Designing a minibinder against a phage-like protein from Bacillales

The site on this phage-like protein from Bacillales poses a problem of mixed chemistry. Its helices and adjoining loops place aromatic and aliphatic side chains beside charged and polar ones, so a binder has to cover nonpolar surface without stripping water from polar groups that it cannot satisfy.

Target sequence: MKLVLRINGKPKTFTVSFVSGRMLRKTLEISKNTNFNNVTLEALDTLVEFVVELFEKQFTVDEFYDGIEADKLLQSVMDCIYQVTGKAAKALEPLSDPNA

The starting design is a helical minibinder of 82 residues: SPPSPEERERVRRAYEAAREAYEELSEVLEEMGEEGEEELRELDRMFEQFERLREESESAQEAINVSGFYRMFFMTYLEQVQ

Modelled complex:
Amino acid sequence: MKLVLRINGKPKTFTVSFVSGRMLRKTLEISKNTNFNNVTLEALDTLVEFVVELFEKQFTVDEFYDGIEADKLLQSVMDCIYQVTGKAAKALEPLSDPNA
Amino acid sequence: SPPSPEERERVRRAYEAAREAYEELSEVLEEMGEEGEEELRELDRMFEQFERLREESESAQEAINVSGFYRMFFMTYLEQVQ
């Protein structure tokens, strides 16, 4: 997965190819413990901290907030989480439905 | 401790909102024909995961949070494909 942030006025691309089981577990914990019907600053910080950890801390929380366009912030975070949870659903599929 | 009637109703509403978002996204992907088939299969797998996590919830608030989490996913991707 990829993320583009503006760092020092220039676009910089970050990549990660390995998603650990700890990161999957973390998405499940976030889904249980955060109310997304009323997104608070605390909830948003939790999601951004997850993205930073997912990208192996190649950038900081501050660099993410400073480098992402405001109208792309939630979409970018949710795209990252979607890819992690979608891969988890696919990995469990052989036990429930081997042909799906 | 068992959830109150108000908590049970909130759990039900949160689930229905997530399911409605999933159904709407599913419809849009179906209208795309072959271009949407892979995404539709991935969406169906995510909905099944959502239902398992919701059933495994240990509290009313946890079930509500899980439903809100998945609703936000479905709504975000619905906006992208429209």

The binder's second helix lies against target residues from Tyr82 to Glu93 and also reaches Leu28. Its third helix spans two target segments, Ser31 to Phe36 and Gln75 to Tyr82. All structures and changes in binding described here come from computation, not from laboratory measurement. Each variant adds one mutation to the current lead, the best design so far, and is compared with it.

1. Under Y77F, the interface with the target is predicted to become neither stronger nor weaker. Tyr77, on the binder's third helix, rests against the target's Tyr82, and phenylalanine does the same. The mutation removes only a hydroxyl, which suggests that the ring is enough for this contact. The starting design remains the current lead.

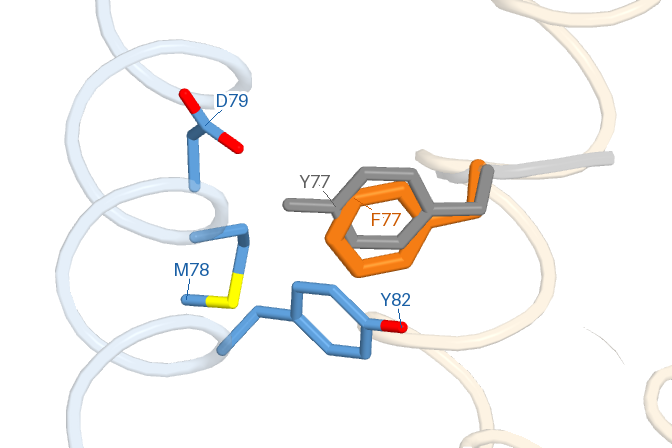
Y77F is shown near target Met78, Asp79 and Tyr82, with the old side chain in gray, the new one in orange and the target's residues in blue. These views use one predicted model apiece and draw its polar contacts as dashes; the text counts only contacts that most of the models share.

2. In the model, E62F renders the binder less sticky toward the target. Glu62, on the third helix, lies against the target's Lys32, a favorable neighbor for an acidic side chain. Phenylalanine trades that charge for a bulky ring, but the variant cannot be placed reliably on the target, so the cause is uncertain. Glu62 stays.

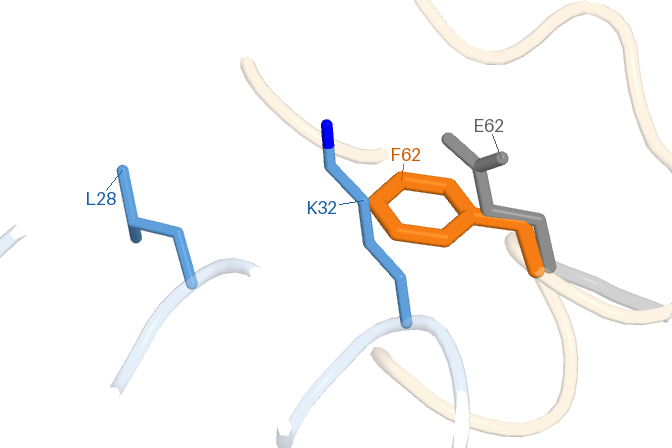
E62F is shown near target Leu28 and Lys32, with the variant laid onto the earlier design's pose.

3. The F69N variant is expected to bind the target worse. Phe69 sits in the middle of the third helix and touches the target's Ser31, Phe36 and Ile81, bridging the two segments of the site. No dependable arrangement emerges for asparagine, though a small polar amide is plausibly poor cover for this largely nonpolar patch. The mutation is dropped.

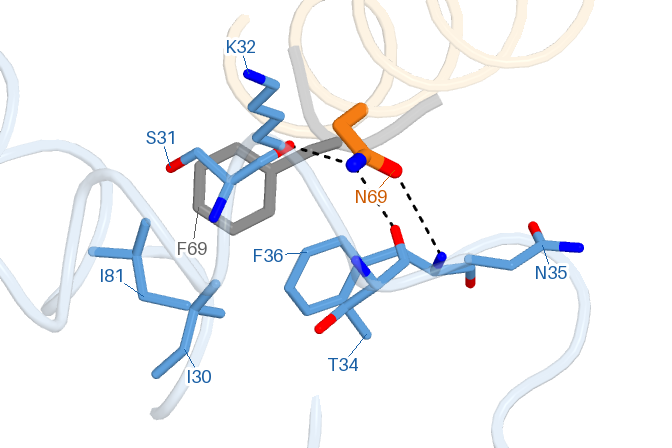
F69N is shown among target residues including Ile30, Ser31, Phe36 and Ile81.

4. With Q80K, the computed interface is about as strong as before. Near the end of the third helix, Gln80 touches the target's Gln75. Lysine instead forms a salt bridge with the target's Asp79, while binder Thr76 picks up the contact with Gln75. The new charge pair may only repay the cost of shedding water and ordering a flexible side chain. The current lead is unchanged.

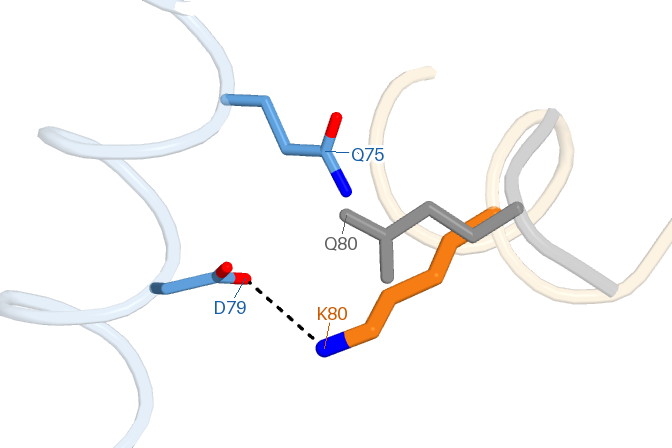
Q80K is shown beside target Gln75 and Asp79.

5. E62P leaves the binder less sticky toward the target, according to the prediction. The model gives no trustworthy position for proline to compare with the contact between binder Glu62 and target Lys32. Proline restricts the backbone, but since the very different phenylalanine also does worse here, losing the glutamate is the simpler inference. The mutation is set aside.

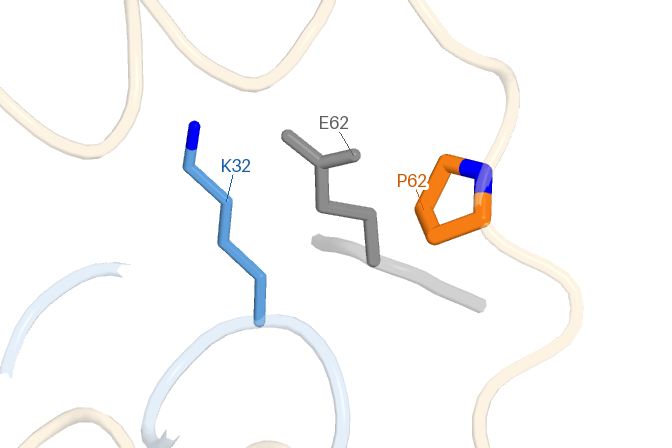
E62P is shown near target Lys32, with the variant superimposed on the earlier design's pose.

6. The F69E variant is predicted to bind the target worse. Glutamate brings a charge to the position where the binder's ring meets target Ser31, Phe36 and Ile81, and its own placement is unresolved. Burying a carboxylate without a partner is costly, and together with the asparagine result this suggests that the patch disfavors polar side chains. Phe69 remains in the current lead.

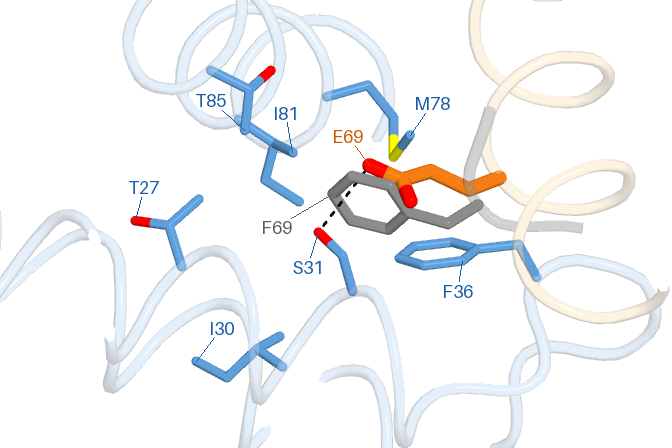
F69E is shown among target residues including Ile30, Phe36, Met78 and Ile81.

7. Under V66I, the modelled interface becomes neither stronger nor weaker. Val66, on the third helix, touches the target's Lys32 and makes a backbone-to-backbone hydrogen bond with its Ser31. Isoleucine preserves both. The hydrogen bond uses no side-chain atoms and the extra carbon finds no new partner, which may explain the tie. Valine is retained.

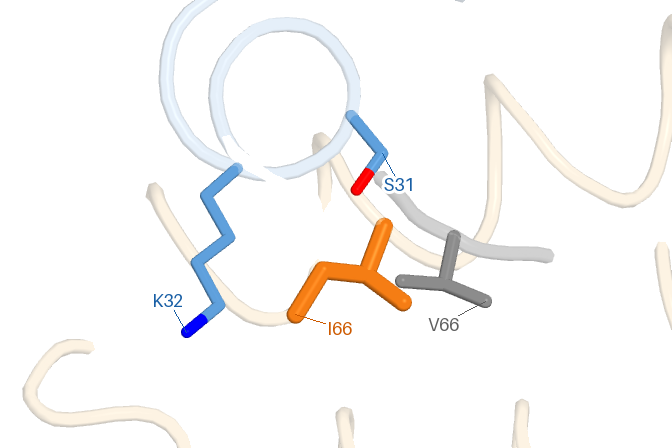
V66I is shown beside target Ser31 and Lys32.

8. In the prediction, Q49L renders the binder stickier toward the target. Gln49, on the second helix, lies against the target's Ala89, as does the leucine that replaces it. Alanine's methyl group offers an amide nothing to hydrogen bond with, so a hydrocarbon side chain that also favors helices is probably the better match. A backbone hydrogen bond appears elsewhere, between binder Ile64 and target Asn37, and may contribute. This variant becomes the current lead.

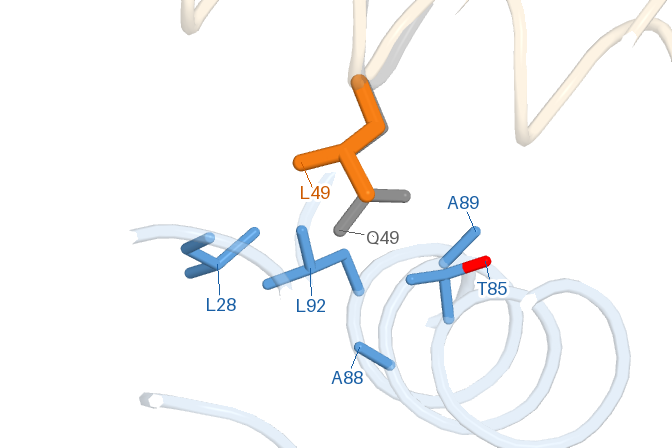
Q49L is shown with target Leu28, Thr85, Ala88, Ala89 and Leu92.

9. The F73M variant is computed to bind the target far better. In the current lead, Phe73 on the third helix touches only the target's Tyr82, whereas methionine reaches Met78, Ile81, Tyr82 and Thr85. A flexible chain seems to follow this helical surface better than a rigid ring. The rest of the interface adjusts too: binder Glu42 gains contact with target Gly86, and binder Met46 with Gly86 and Ala89. Meanwhile the binder loses the salt bridge from its Arg45 to Glu93, the contact from its Leu53 to Leu28 and the hydrogen bond from its Ile64 to Asn37. The improved packing apparently outweighs these losses, and F73M joins Q49L in the current lead.

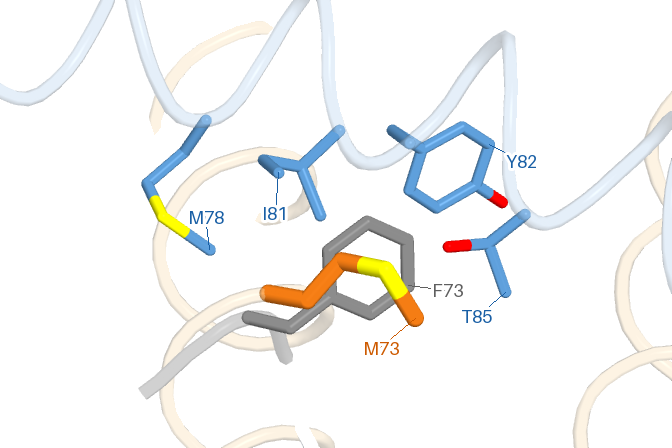
F73M is shown with target Met78, Ile81, Tyr82 and Thr85.

10. Under F69M, the interface is predicted to become stronger. Methionine touches the same target residues as phenylalanine does in the current lead: Ile30, Ser31, Phe36 and Ile81. Unlike asparagine and glutamate, it keeps the position nonpolar, and its flexibility may let the helices settle more comfortably. Consistent with a small adjustment, binder Leu53 regains target Leu28 and binder Val66 now leans on target Ser31, while binder Gln80 leaves target Gln75. F69M is carried forward with Q49L and F73M.

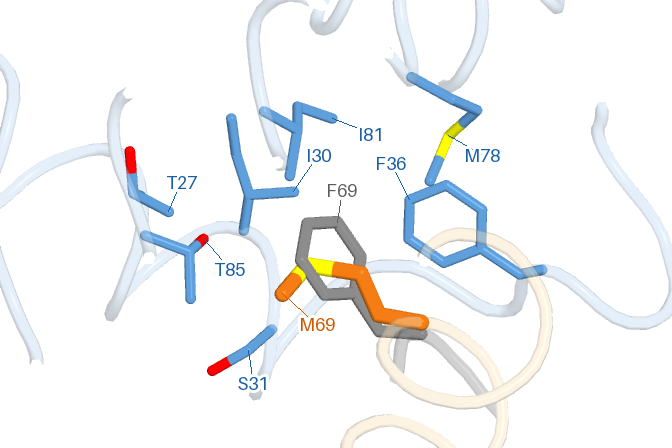
F69M is shown among target residues including Ile30, Ser31, Phe36 and Ile81.

11. In the model, Q80E makes the binder no more or less sticky toward the target. Gln80 now hydrogen bonds to the target's Asp79. Glutamate instead touches and hydrogen bonds to the target's Gln75, while bringing its negative charge close to Asp79. Since neither charge makes a clear difference at this position, it is likely exposed enough for water to soften these interactions. Gln80 stays.

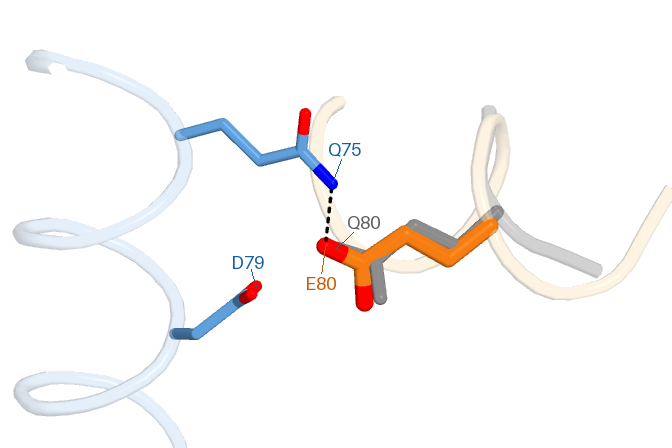
Q80E is shown beside target Gln75 and Asp79.

12. The R19K variant is expected to bind the target about equally well. Position 19 is on the binder's first helix, where neither arginine nor lysine keeps up any contact with the target. An exchange that preserves charge away from the interface has little obvious means of affecting it, and the mutation is not adopted.

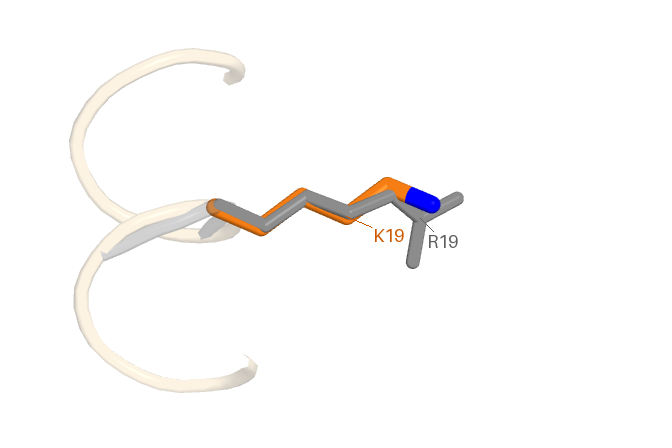
R19K is shown on the binder, with no target residue near enough to be drawn.

13. With E42M, the computed interface becomes weaker. Glu42, on the second helix, rests on the target's Gly86, and methionine keeps that contact while adding Tyr82. Farther along, however, binder Arg45 loses target Lys90, and binder Arg52 loses its hydrogen bond to the backbone of target Leu92. These losses may outweigh both the new contact and the relief of binder Glu48 moving away from the like-charged target Glu93. The current lead keeps Glu42.

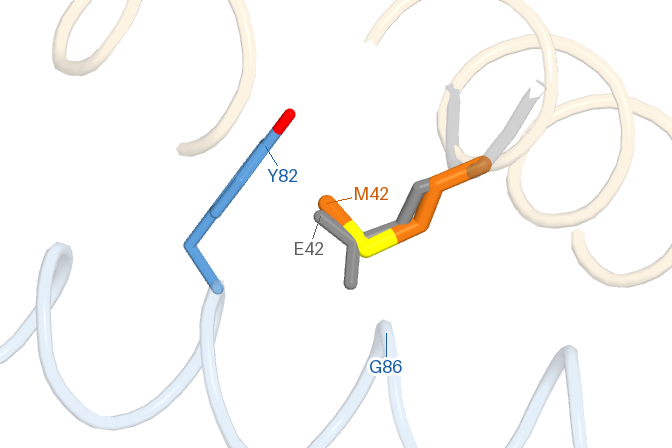
E42M is shown near target Tyr82 and Gly86.

14. I64V leaves the binder's predicted stickiness about where it is. Ile64, on the third helix, only grazes the target's Asn37, and the shorter valine does likewise. Elsewhere, binder Arg52 loses contact with target Pro94, and binder Glu48 is no longer near target Glu93. These changes are either minor or offsetting, and isoleucine is retained.

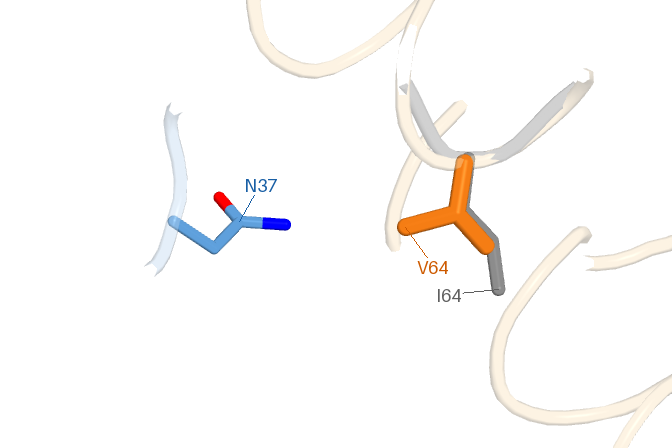
I64V is shown beside target Asn37.

15. The T76N variant is predicted to bind the target about as well as the current lead. Thr76, on the third helix, touches the target's Gln75 and Met78. Asparagine keeps both contacts and adds a hydrogen bond to the target's Asp79. That bond probably just replaces one with water, echoing the indifference seen at binder position 80. The mutation is not carried forward.

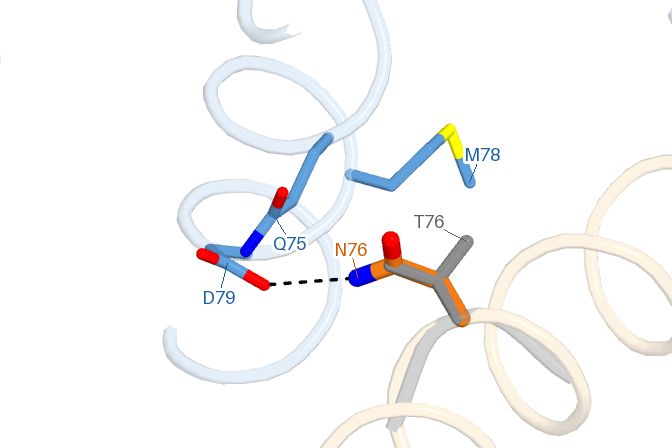
T76N is shown with target Gln75, Met78 and Asp79.

16. Under M72W, the modelled interface becomes far weaker. Met72, on the third helix, nestles against the target's Phe36, Leu74 and Met78. Tryptophan keeps these neighbors and adds the target's Val39, while binder Leu49 gains target Leu92 and binder Glu48 parts from target Glu93. The contacts alone do not explain so large a loss. One possibility is that the rigid indole is too bulky to fit without strain, so that touching more of the target comes with a poorer fit. Met72 stays.

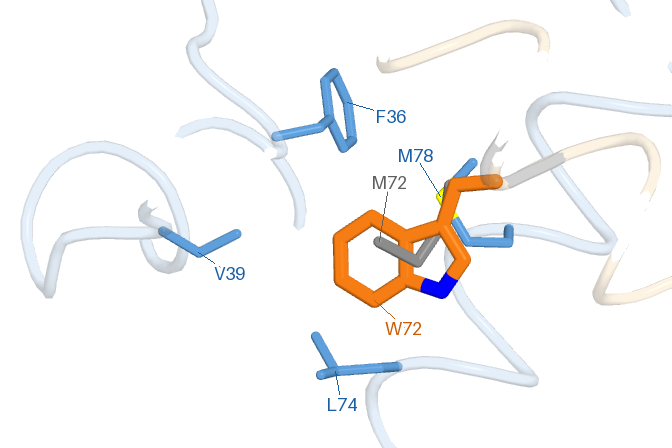
M72W is shown with target Phe36, Val39, Leu74 and Met78.

17. In the prediction, R45K renders the binder less sticky toward the target. Arg45, on the second helix, stretches along the target's Ala89, Lys90 and Glu93, whereas lysine only brushes Ala89. Binder Arg52 also loses its hydrogen bond to the target's Leu92 backbone and its contact with Pro94, although binder Gln80 regains target Gln75. Since the charge is unchanged, arginine's reach and broad guanidinium group are likely what matter. The mutation is dropped.

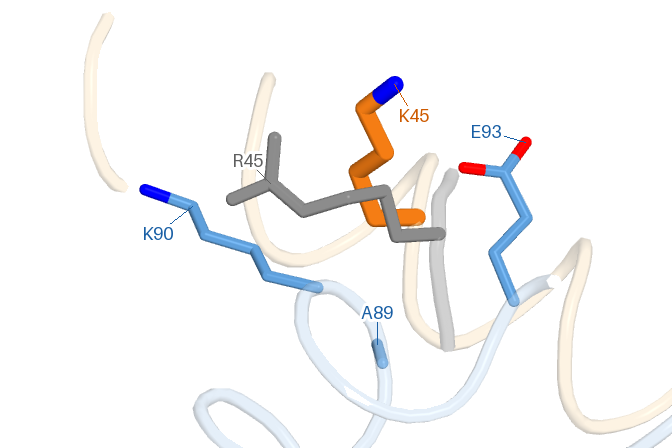
R45K is shown with target Ala89, Lys90 and Glu93.

The best design overall carries Q49L, F69M and F73M. It is predicted to bind far better than the starting design, and its interface is modelled with confidence.

Final sequence: SPPSPEERERVRRAYEAAREAYEELSEVLEEMGEEGEEELRELDRMFELFERLREESESAQEAINVSGMYRMMFMTYLEQVQ

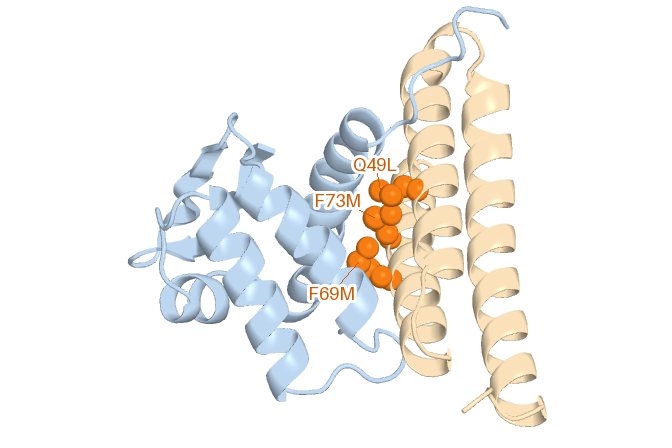
The whole final complex is shown with the target in pale blue, the binder in pale orange and the side chains changed by Q49L, F69M and F73M as orange spheres.

Against this target, the predictions favor a nonpolar, adaptable center on the binder's third helix. Methionines at positions 69, 72 and 73 together cover the target's Ile30, Phe36, Leu74, Met78, Ile81 and Tyr82. Methionine does better than phenylalanine at 69 and much better at 73, and it far outperforms tryptophan at 72. On the second helix, the predictions favor leucine at 49 against the target's Ala88 and Ala89, and arginine at 45 along its Ala89, Lys90 and Glu93. They also favor keeping the binder's glutamates at 42, by target Gly86, and at 62, by target Lys32.

The changes they disfavor are asparagine or glutamate at binder position 69, a bulky indole at 72, lysine at 45, methionine at 42, and phenylalanine or proline at 62. Conservative exchanges at 19, 64, 66 and 77 make little predicted difference, as do new polar contacts from 76 and 80. The computed gains come from nonpolar side chains that appear to fit the target's surface more closely, at positions that already touch it.